# Substitutions in a nanobody against a ClpX-type ZB domain-containing protein

The target was a bacterial ClpX-type ZB domain-containing protein.

Target sequence: MQREGADLDNMQPEDFICDFSRRAWDGSFPMVEGHRGALISGDCLTVAFRFVVLEEQTSLEPGYTCTMCLEERKDRCWQSPAYEDALICLRCIRQGSTKLDKDPDWDWTKPKAENPAEPAS

Starting nanobody, numbered sequentially along the chain: QVQLVETGGGLVQPGGSLRLSCTASGFTLRLYFMNWVRQAPGKGLEWLSRINTFFGTTKYADSVKGRFTISRDNAKNTLYLQMNSLQPDDTAVYFCARALGPDYDGLDALDSWGQGTQVTVSS

Predicted structure:
């Protein structure tokens, strides 16, 4: 999303806000773009990928609307724990993760499944 | 009802320029990624370009990169394609299309199409 009061003709970095965390962009971390000016930060995408892709979980039943693609979806989704209207579907998680993993400007990589460790600490 | 109407096609000599327009109705252009696609005589559809209409970020097929520029005017609900250095193999019907989802670089995720406008490049 854009920050409230942003000048659309003269956007500053802090005017670009992650829909899922409300973190303002400072140029130091990646964002993936969706429809309607939707944005998901790399950190939120990591959490969504782990929850939906690796752990095969879902936050809502089929029939929700994805914030990133604006489609009514039947696949699994991740709902922001802080912002209940922010939803990302499995398809957008996969597409966004593939795009960001290939981006040479950022160190972001797709999360990998880790073996359940004995208490590592 | 979603409608897209392309205009600005015509006959132009090699090396010439044209600007295509696509007027959208039934939806707000600023909310959706938009695309240009063409179909040359006797050939399949070729994806050319897309724009995130909200932020203005763009992507181009290699065949048109550097010669074509996609843009929009959200206040007029209108998409544009500026075409420079036109050659005879740019002769085609040009379509604008709305994307189903974000970040598509191809044809299989386009849900609404215009009727097309003919561009003919000939001496």

Every statement about binding derives from a predicted interface score, and the structures were likewise computed rather than measured.

## L31E

The L31E candidate, altered in CDR1, far outperformed the starting design in silico. The starting nanobody could not be placed reliably on the target, whereas the new Glu31 lay against target Arg36, forming a salt bridge and a backbone-to-backbone hydrogen bond. A carboxylate can pair with arginine as leucine cannot, which probably helped anchor the loop. This candidate became the template.

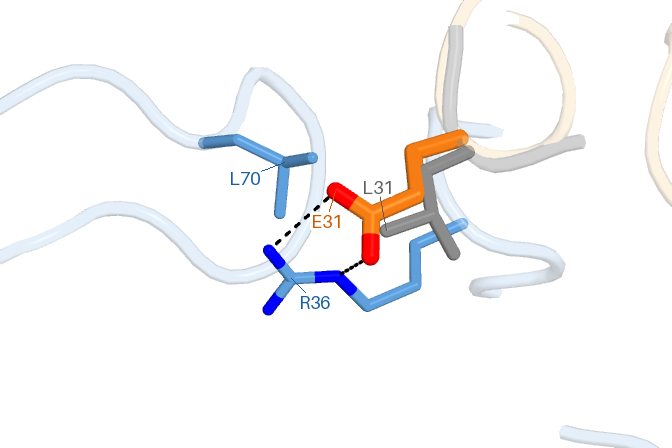
L31E is shown with the old side chain in gray, the new one in orange, and target Arg36 and Leu70 in blue. These views use one predicted model apiece and draw its polar contacts as dashes; some don't hold up in repeat predictions, and the text doesn't count them.

## F54L and Y104N

The predicted effect of F54L in CDR2 with Y104N in CDR3 was strongly negative. Binder Phe54 had rested against target Gln2, Arg36 and Gly37, which leucine only grazed. Binder Tyr104 had brushed target Lys99, and asparagine made no lasting contact. Loss of the broad phenyl surface was a plausible cause, although the substitutions were not separated. The template was retained.

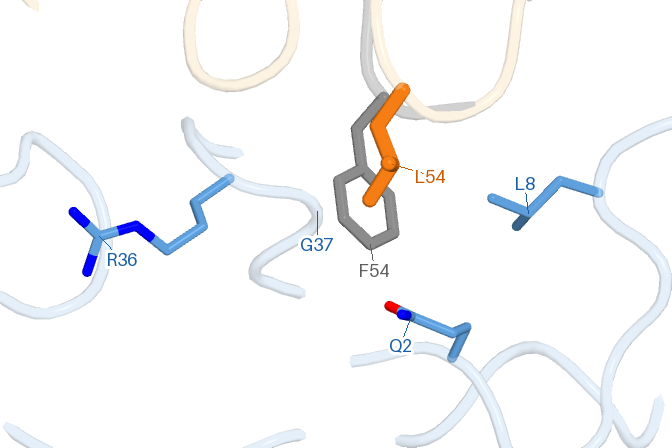
F54L is shown beside target Gln2, Leu8, Arg36 and Gly37.

## E31G and D103E

Combining E31G with D103E gave a candidate far inferior by the score. Binder Gly31 kept the backbone hydrogen bond to target Arg36 but lost the salt bridge and packing, and binder Tyr32 left target Leu70. In CDR3, Asp103 had made only glancing contacts. Glu103 formed a salt bridge with target Lys99 and a backbone hydrogen bond with target Glu33, but brought its charge close to that acid. The weaker CDR1 anchor, charge repulsion or both may have been responsible. Neither substitution was kept.

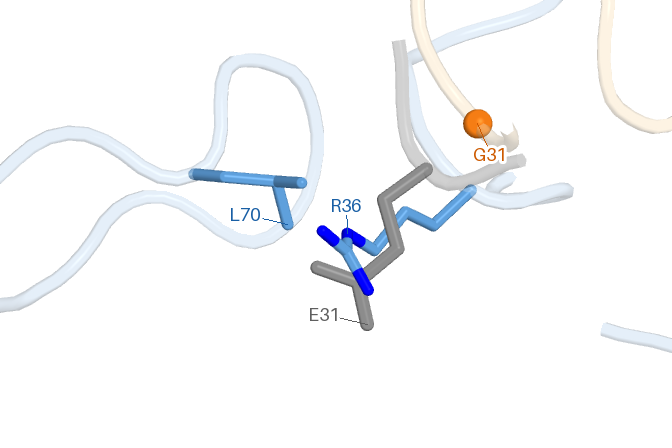
E31G is shown with target Arg36 and Leu70.

## F55G and P102L

Together, F55G and P102L were computed to be highly unfavorable. In CDR2, Phe55 had covered a hydrophobic patch of target Met11, Phe16, Gly37 and Leu39, while glycine merely skimmed target Glu33. Binder Thr53 gained hydrogen bonds to that glutamate as binder Thr57 lost its own. In CDR3, Leu102 preserved the proline's contacts and added packing and a backbone hydrogen bond to target Gln95. Uncovering the hydrophobic patch therefore seemed the likelier cost. The template stayed unchanged.

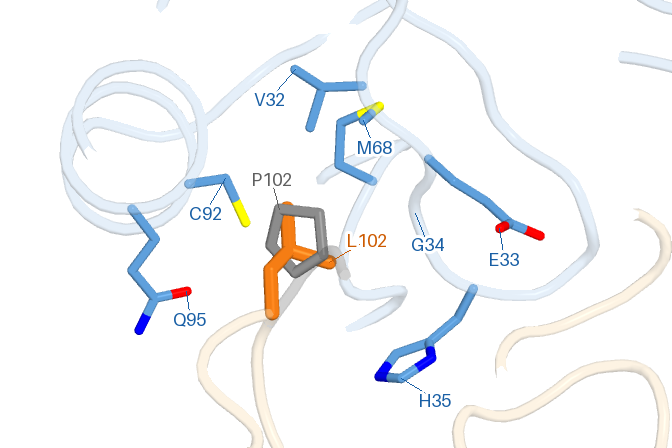
P102L is shown among target Gly34, Met68, Cys92, Gln95 and neighboring residues.

## F33Y

The single CDR1 substitution F33Y underperformed the template in silico by a wide margin. Binder Phe33 had lain along target Glu33, Gly34 and His35, with a backbone hydrogen bond to the histidine. Tyrosine retained most of this but exchanged packing against the glutamate for a hydrogen bond. The added hydroxyl may have crowded a close-fitting site, or cost more to desolvate than its bond repaid. Phenylalanine was retained.

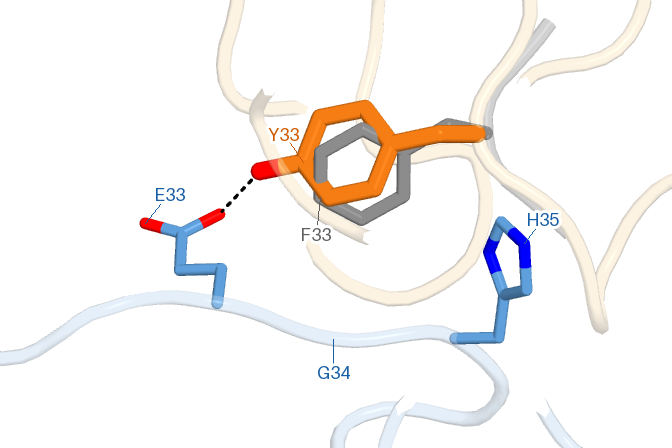
F33Y is shown against target Glu33, Gly34 and His35.

## Y32K

Y32K, also in CDR1, was inferior by the score. Binder Tyr32 had contacted target His35 and Leu70. Lysine kept the histidine contact and hydrogen-bonded to the backbone of target Cys69, but no longer packed against the leucine. In CDR3, Gly101 gained a backbone hydrogen bond to target His35 and Tyr104 reached target Thr98, while Pro102 lost target Met68. The gains apparently did not replace the lost nonpolar packing, and the candidate was set aside.

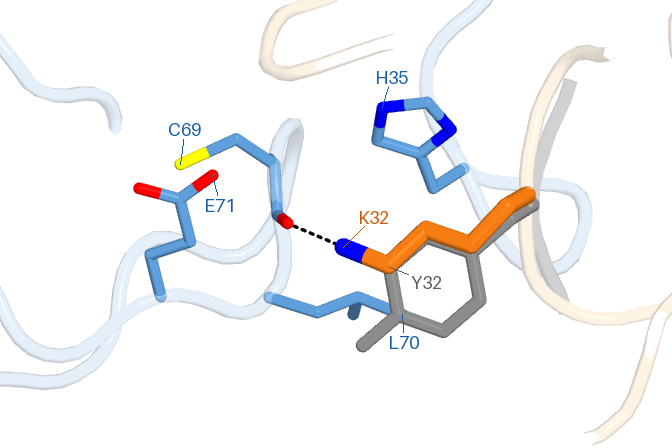
Y32K is shown with target His35, Cys69, Leu70 and Glu71.

## P102L and D103N

The CDR3 pair P102L and D103N had a positive predicted effect. Binder Leu102 gave up the proline's contact with target Gly34, stayed against Met68 and Cys92, and made a backbone hydrogen bond to target Gln95. Binder Asn103 also packed against that glutamine, and a backbone hydrogen bond to target His35 passed from binder Ala99 to Gly101. Replacing proline frees a backbone amide and relaxes the loop, which may have improved the fit to the target helix. Both substitutions entered the template, their separate contributions unresolved.

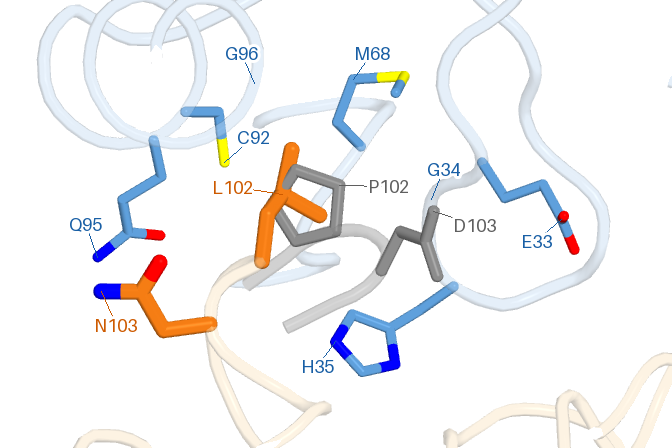
P102L and D103N are shown near target Gly34, Met68, Cys92, Gln95 and adjacent residues.

## E31D and N103D

A candidate carrying E31D and N103D was superior to the updated template by the score. Binder Asp31 preserved the salt bridge, packing and backbone hydrogen bond with target Arg36, and also touched target Leu70. The restored binder Asp103, now beside Leu102, both packed against target Gln95 and hydrogen-bonded to it. The shorter acid in CDR1 may have seated more closely, and a carboxylate is a good acceptor for a glutamine amide, so either change could have helped. Both were carried forward.

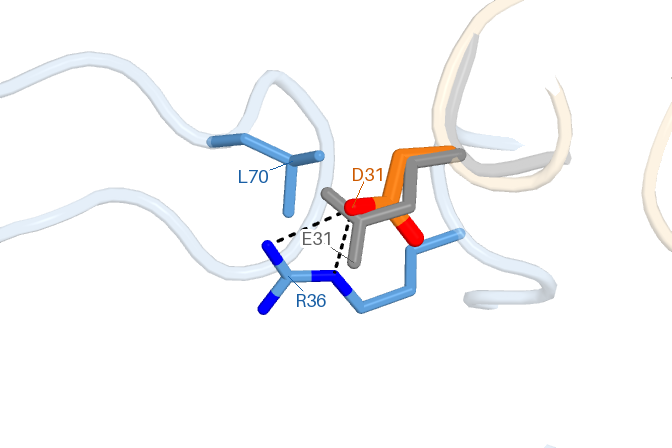
E31D is shown beside target Arg36 and Leu70.

## F54M and A99R

F54M with A99R was computed to be strongly unfavorable. Binder Met54 remained against target Arg36 and Gly37 but lost Gln2. In CDR3, Arg99 made a backbone hydrogen bond to target His35, which alanine had scarcely touched, yet formed no salt bridge. A flexible chain in place of a flat ring, or a bulky unpaired charge, could have accounted for the decline. The template was kept.

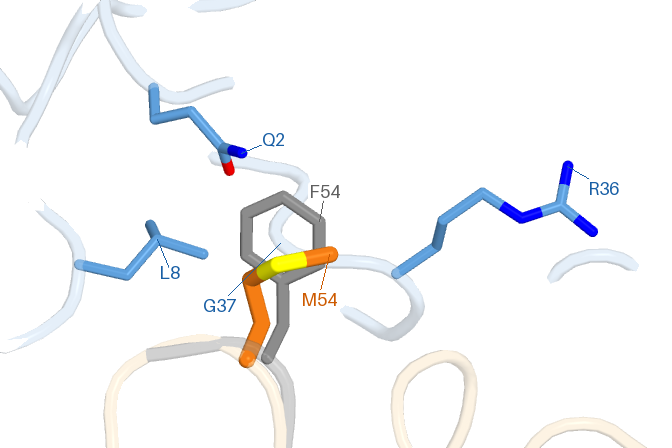
F54M is shown with target Gln2, Leu8, Arg36 and Gly37.

## D31E and L100N

With D31E and L100N, the nanobody underperformed in silico. Binder Glu31 held on to target Arg36 but lost Leu70, while Asn100 in CDR3 lay against target Glu71 as leucine had. Elsewhere, binder Asp105 lost its salt bridge to target Lys99, and binder Phe55 and Tyr104 lost packing against target Gln2 and Glu33, respectively. These scattered losses could not be assigned to either substitution, and neither was adopted.

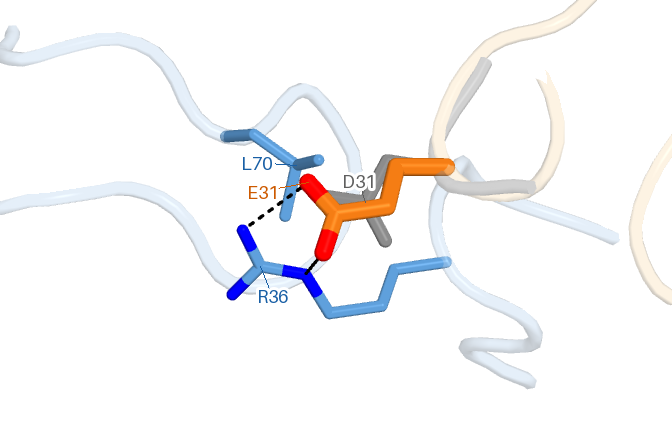
D31E is shown next to target Arg36 and Leu70.

## D31Y and F33S

The predicted effect of D31Y with F33S was severely negative. No reliable binding arrangement emerged, so new contacts could not be described. The substitutions removed both the acid that paired with target Arg36 and the ring that covered target Glu33 through His35, suggesting that CDR1 was important for positioning the nanobody. The candidate was discarded.

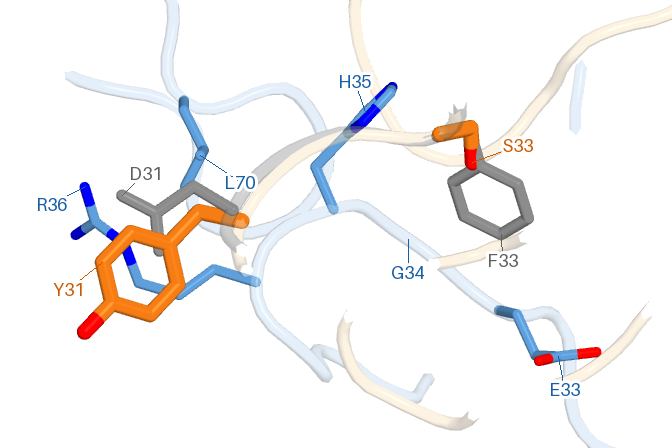
D31Y and F33S are laid onto the template's pose, with target Glu33, Gly34, His35, Arg36 and Leu70.

## G101D and L102V

The candidate bearing G101D and L102V in CDR3 was far inferior by the score. Binder Asp101 gained a salt bridge to target Arg91 and a hydrogen bond to target Gln95. However, the backbone hydrogen bonds from binder positions 101 and 102 to target His35 and Gln95 disappeared, as did the bond from binder Tyr104 to the backbone of target Glu33. Valine still contacted target Met68 and Cys92. Adding a side chain at the glycine, or β-branching beside it, may have distorted the loop. The template stood.

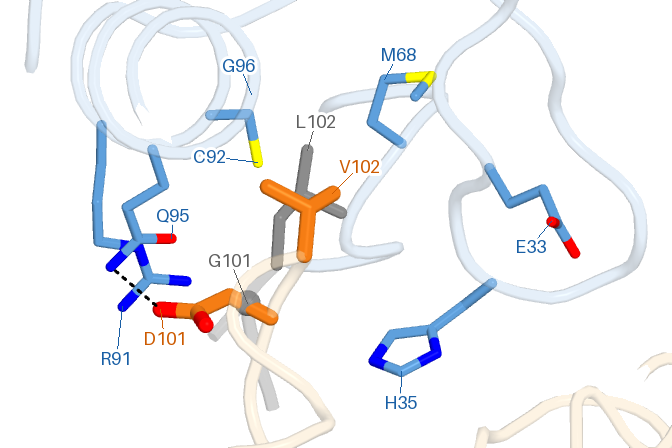
G101D and L102V are shown among target residues including His35, Met68, Arg91, Cys92 and Gln95.

## F33D and F55G

Introducing F33D and F55G was computed to be very unfavorable. The candidate had no dependable placement on the target. It lacked the rings that had covered the target strand around Gly34 and the patch around target Met11, Phe16 and Leu39. An aspartate at binder position 33 might also have been repelled by target Glu33. Neither change was retained.

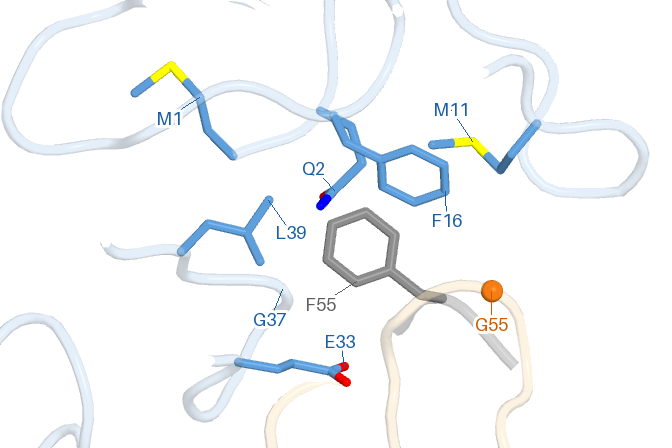
F55G is shown with target Gln2, Met11, Phe16, Gly37, Leu39 and nearby residues.

## R30G and F33Y

R30G combined with F33Y underperformed the template in silico. In CDR1, Arg30 had only brushed target Gln2, Leu8 and Arg36, and glycine made no persistent contact. Binder Tyr33 again hydrogen-bonded to target Glu33 but no longer packed against it or Gly34, and binder Phe55 lost target Gln2. The direction agreed with that of F33Y alone, although the contribution of R30G remained unknown. The template was unchanged.

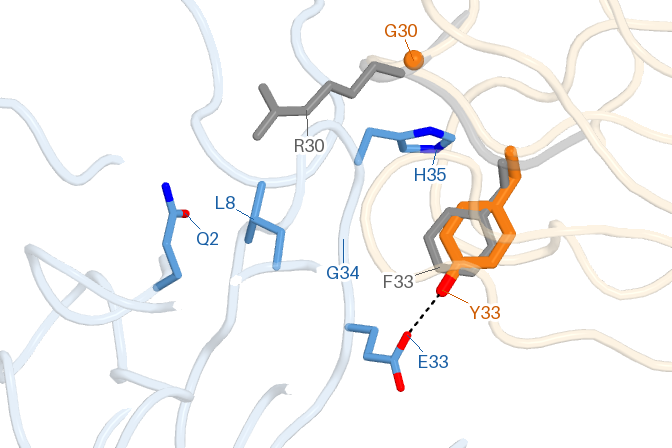
R30G and F33Y are shown with target Gln2, Leu8, Glu33, Gly34 and His35.

## F33L and Y104R

F33L and Y104R together had a large negative predicted effect. Binder Leu33 kept target Gly34 and His35 but lost Glu33. Binder Tyr104 had packed against target Glu33 and Lys99 and bonded to the glutamate's backbone, whereas arginine found no stable contact. Binder Asp105 lost its salt bridge, and binder Arg50 paired with target Glu33 while approaching the like charge of Lys99. Reduced aromatic packing and extra positive charge near that lysine were both plausible causes. The pair was dropped.

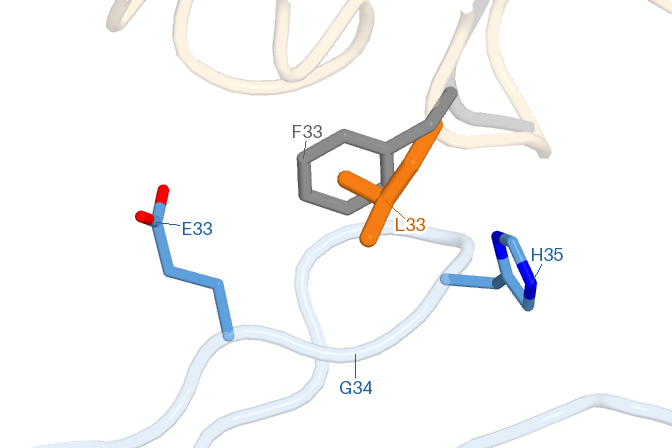
F33L is shown against target Glu33, Gly34 and His35.

## F54Y and Y104W

The aromatic exchanges F54Y and Y104W were jointly inferior by the score. Binder Tyr54 added a hydrogen bond to target Gln2 and contact with Leu8, while neighboring Phe55 lost its packing against that glutamine. Binder Trp104 still lay against target Glu33 and Lys99 but lacked the hydrogen bond to the target backbone. That bond may have mattered more than the gains in CDR2, though neither substitution was tested alone. The template was retained.

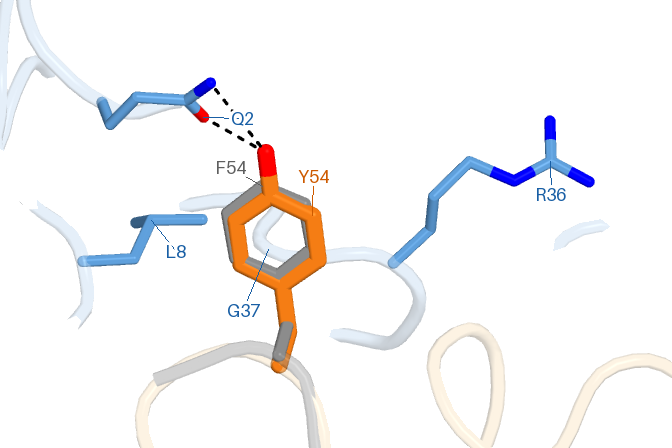
F54Y is shown beside target Gln2, Leu8, Arg36 and Gly37.

## The design with L31D and P102L

The best design was the template established by E31D and N103D. It differed from the starting nanobody only by L31D and P102L and was far superior by the score, with a confidently predicted interface.

Final sequence: QVQLVETGGGLVQPGGSLRLSCTASGFTLRDYFMNWVRQAPGKGLEWLSRINTFFGTTKYADSVKGRFTISRDNAKNTLYLQMNSLQPDDTAVYFCARALGLDYDGLDALDSWGQGTQVTVSS

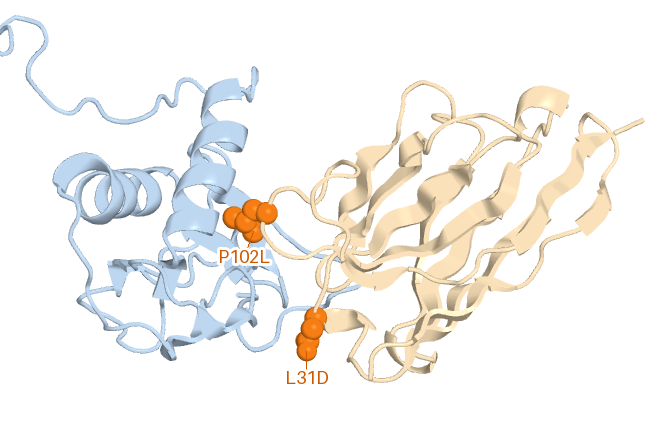
The final complex is shown with the target in pale blue, the binder in pale orange, and the L31D and P102L side chains as orange spheres.

In CDR1, the predictions favored an acid at position 31 to pair with target Arg36. Aspartate ranked above glutamate, though only in paired substitutions. They also favored binder Tyr32 against target His35 and Leu70, and binder Phe33 along target Glu33 through His35, each supported by a single substitution.

In CDR2 and CDR3, the evidence came from combined changes. The favored CDR2 had Phe54 against target Arg36 and Gly37 and Phe55 on the hydrophobic patch, while its untested Asn52 and Thr57 hydrogen-bonded to target Glu33. The favored CDR3 had Gly101 bonded through its backbone to target His35, a hydrophobic Leu102 against target Met68 and Cys92, Asp103 at target Gln95, and Tyr104 at target Glu33 and Lys99. Binder Asp105, also untested, paired with that lysine.

The predictions argued against removing the acid at binder position 31, shrinking the interface aromatics, adding a hydroxyl to Phe33 and, less certainly, replacing Gly101. New hydrogen bonds or salt bridges generally did not improve predicted binding when they came at the expense of aromatic packing or existing backbone hydrogen bonds.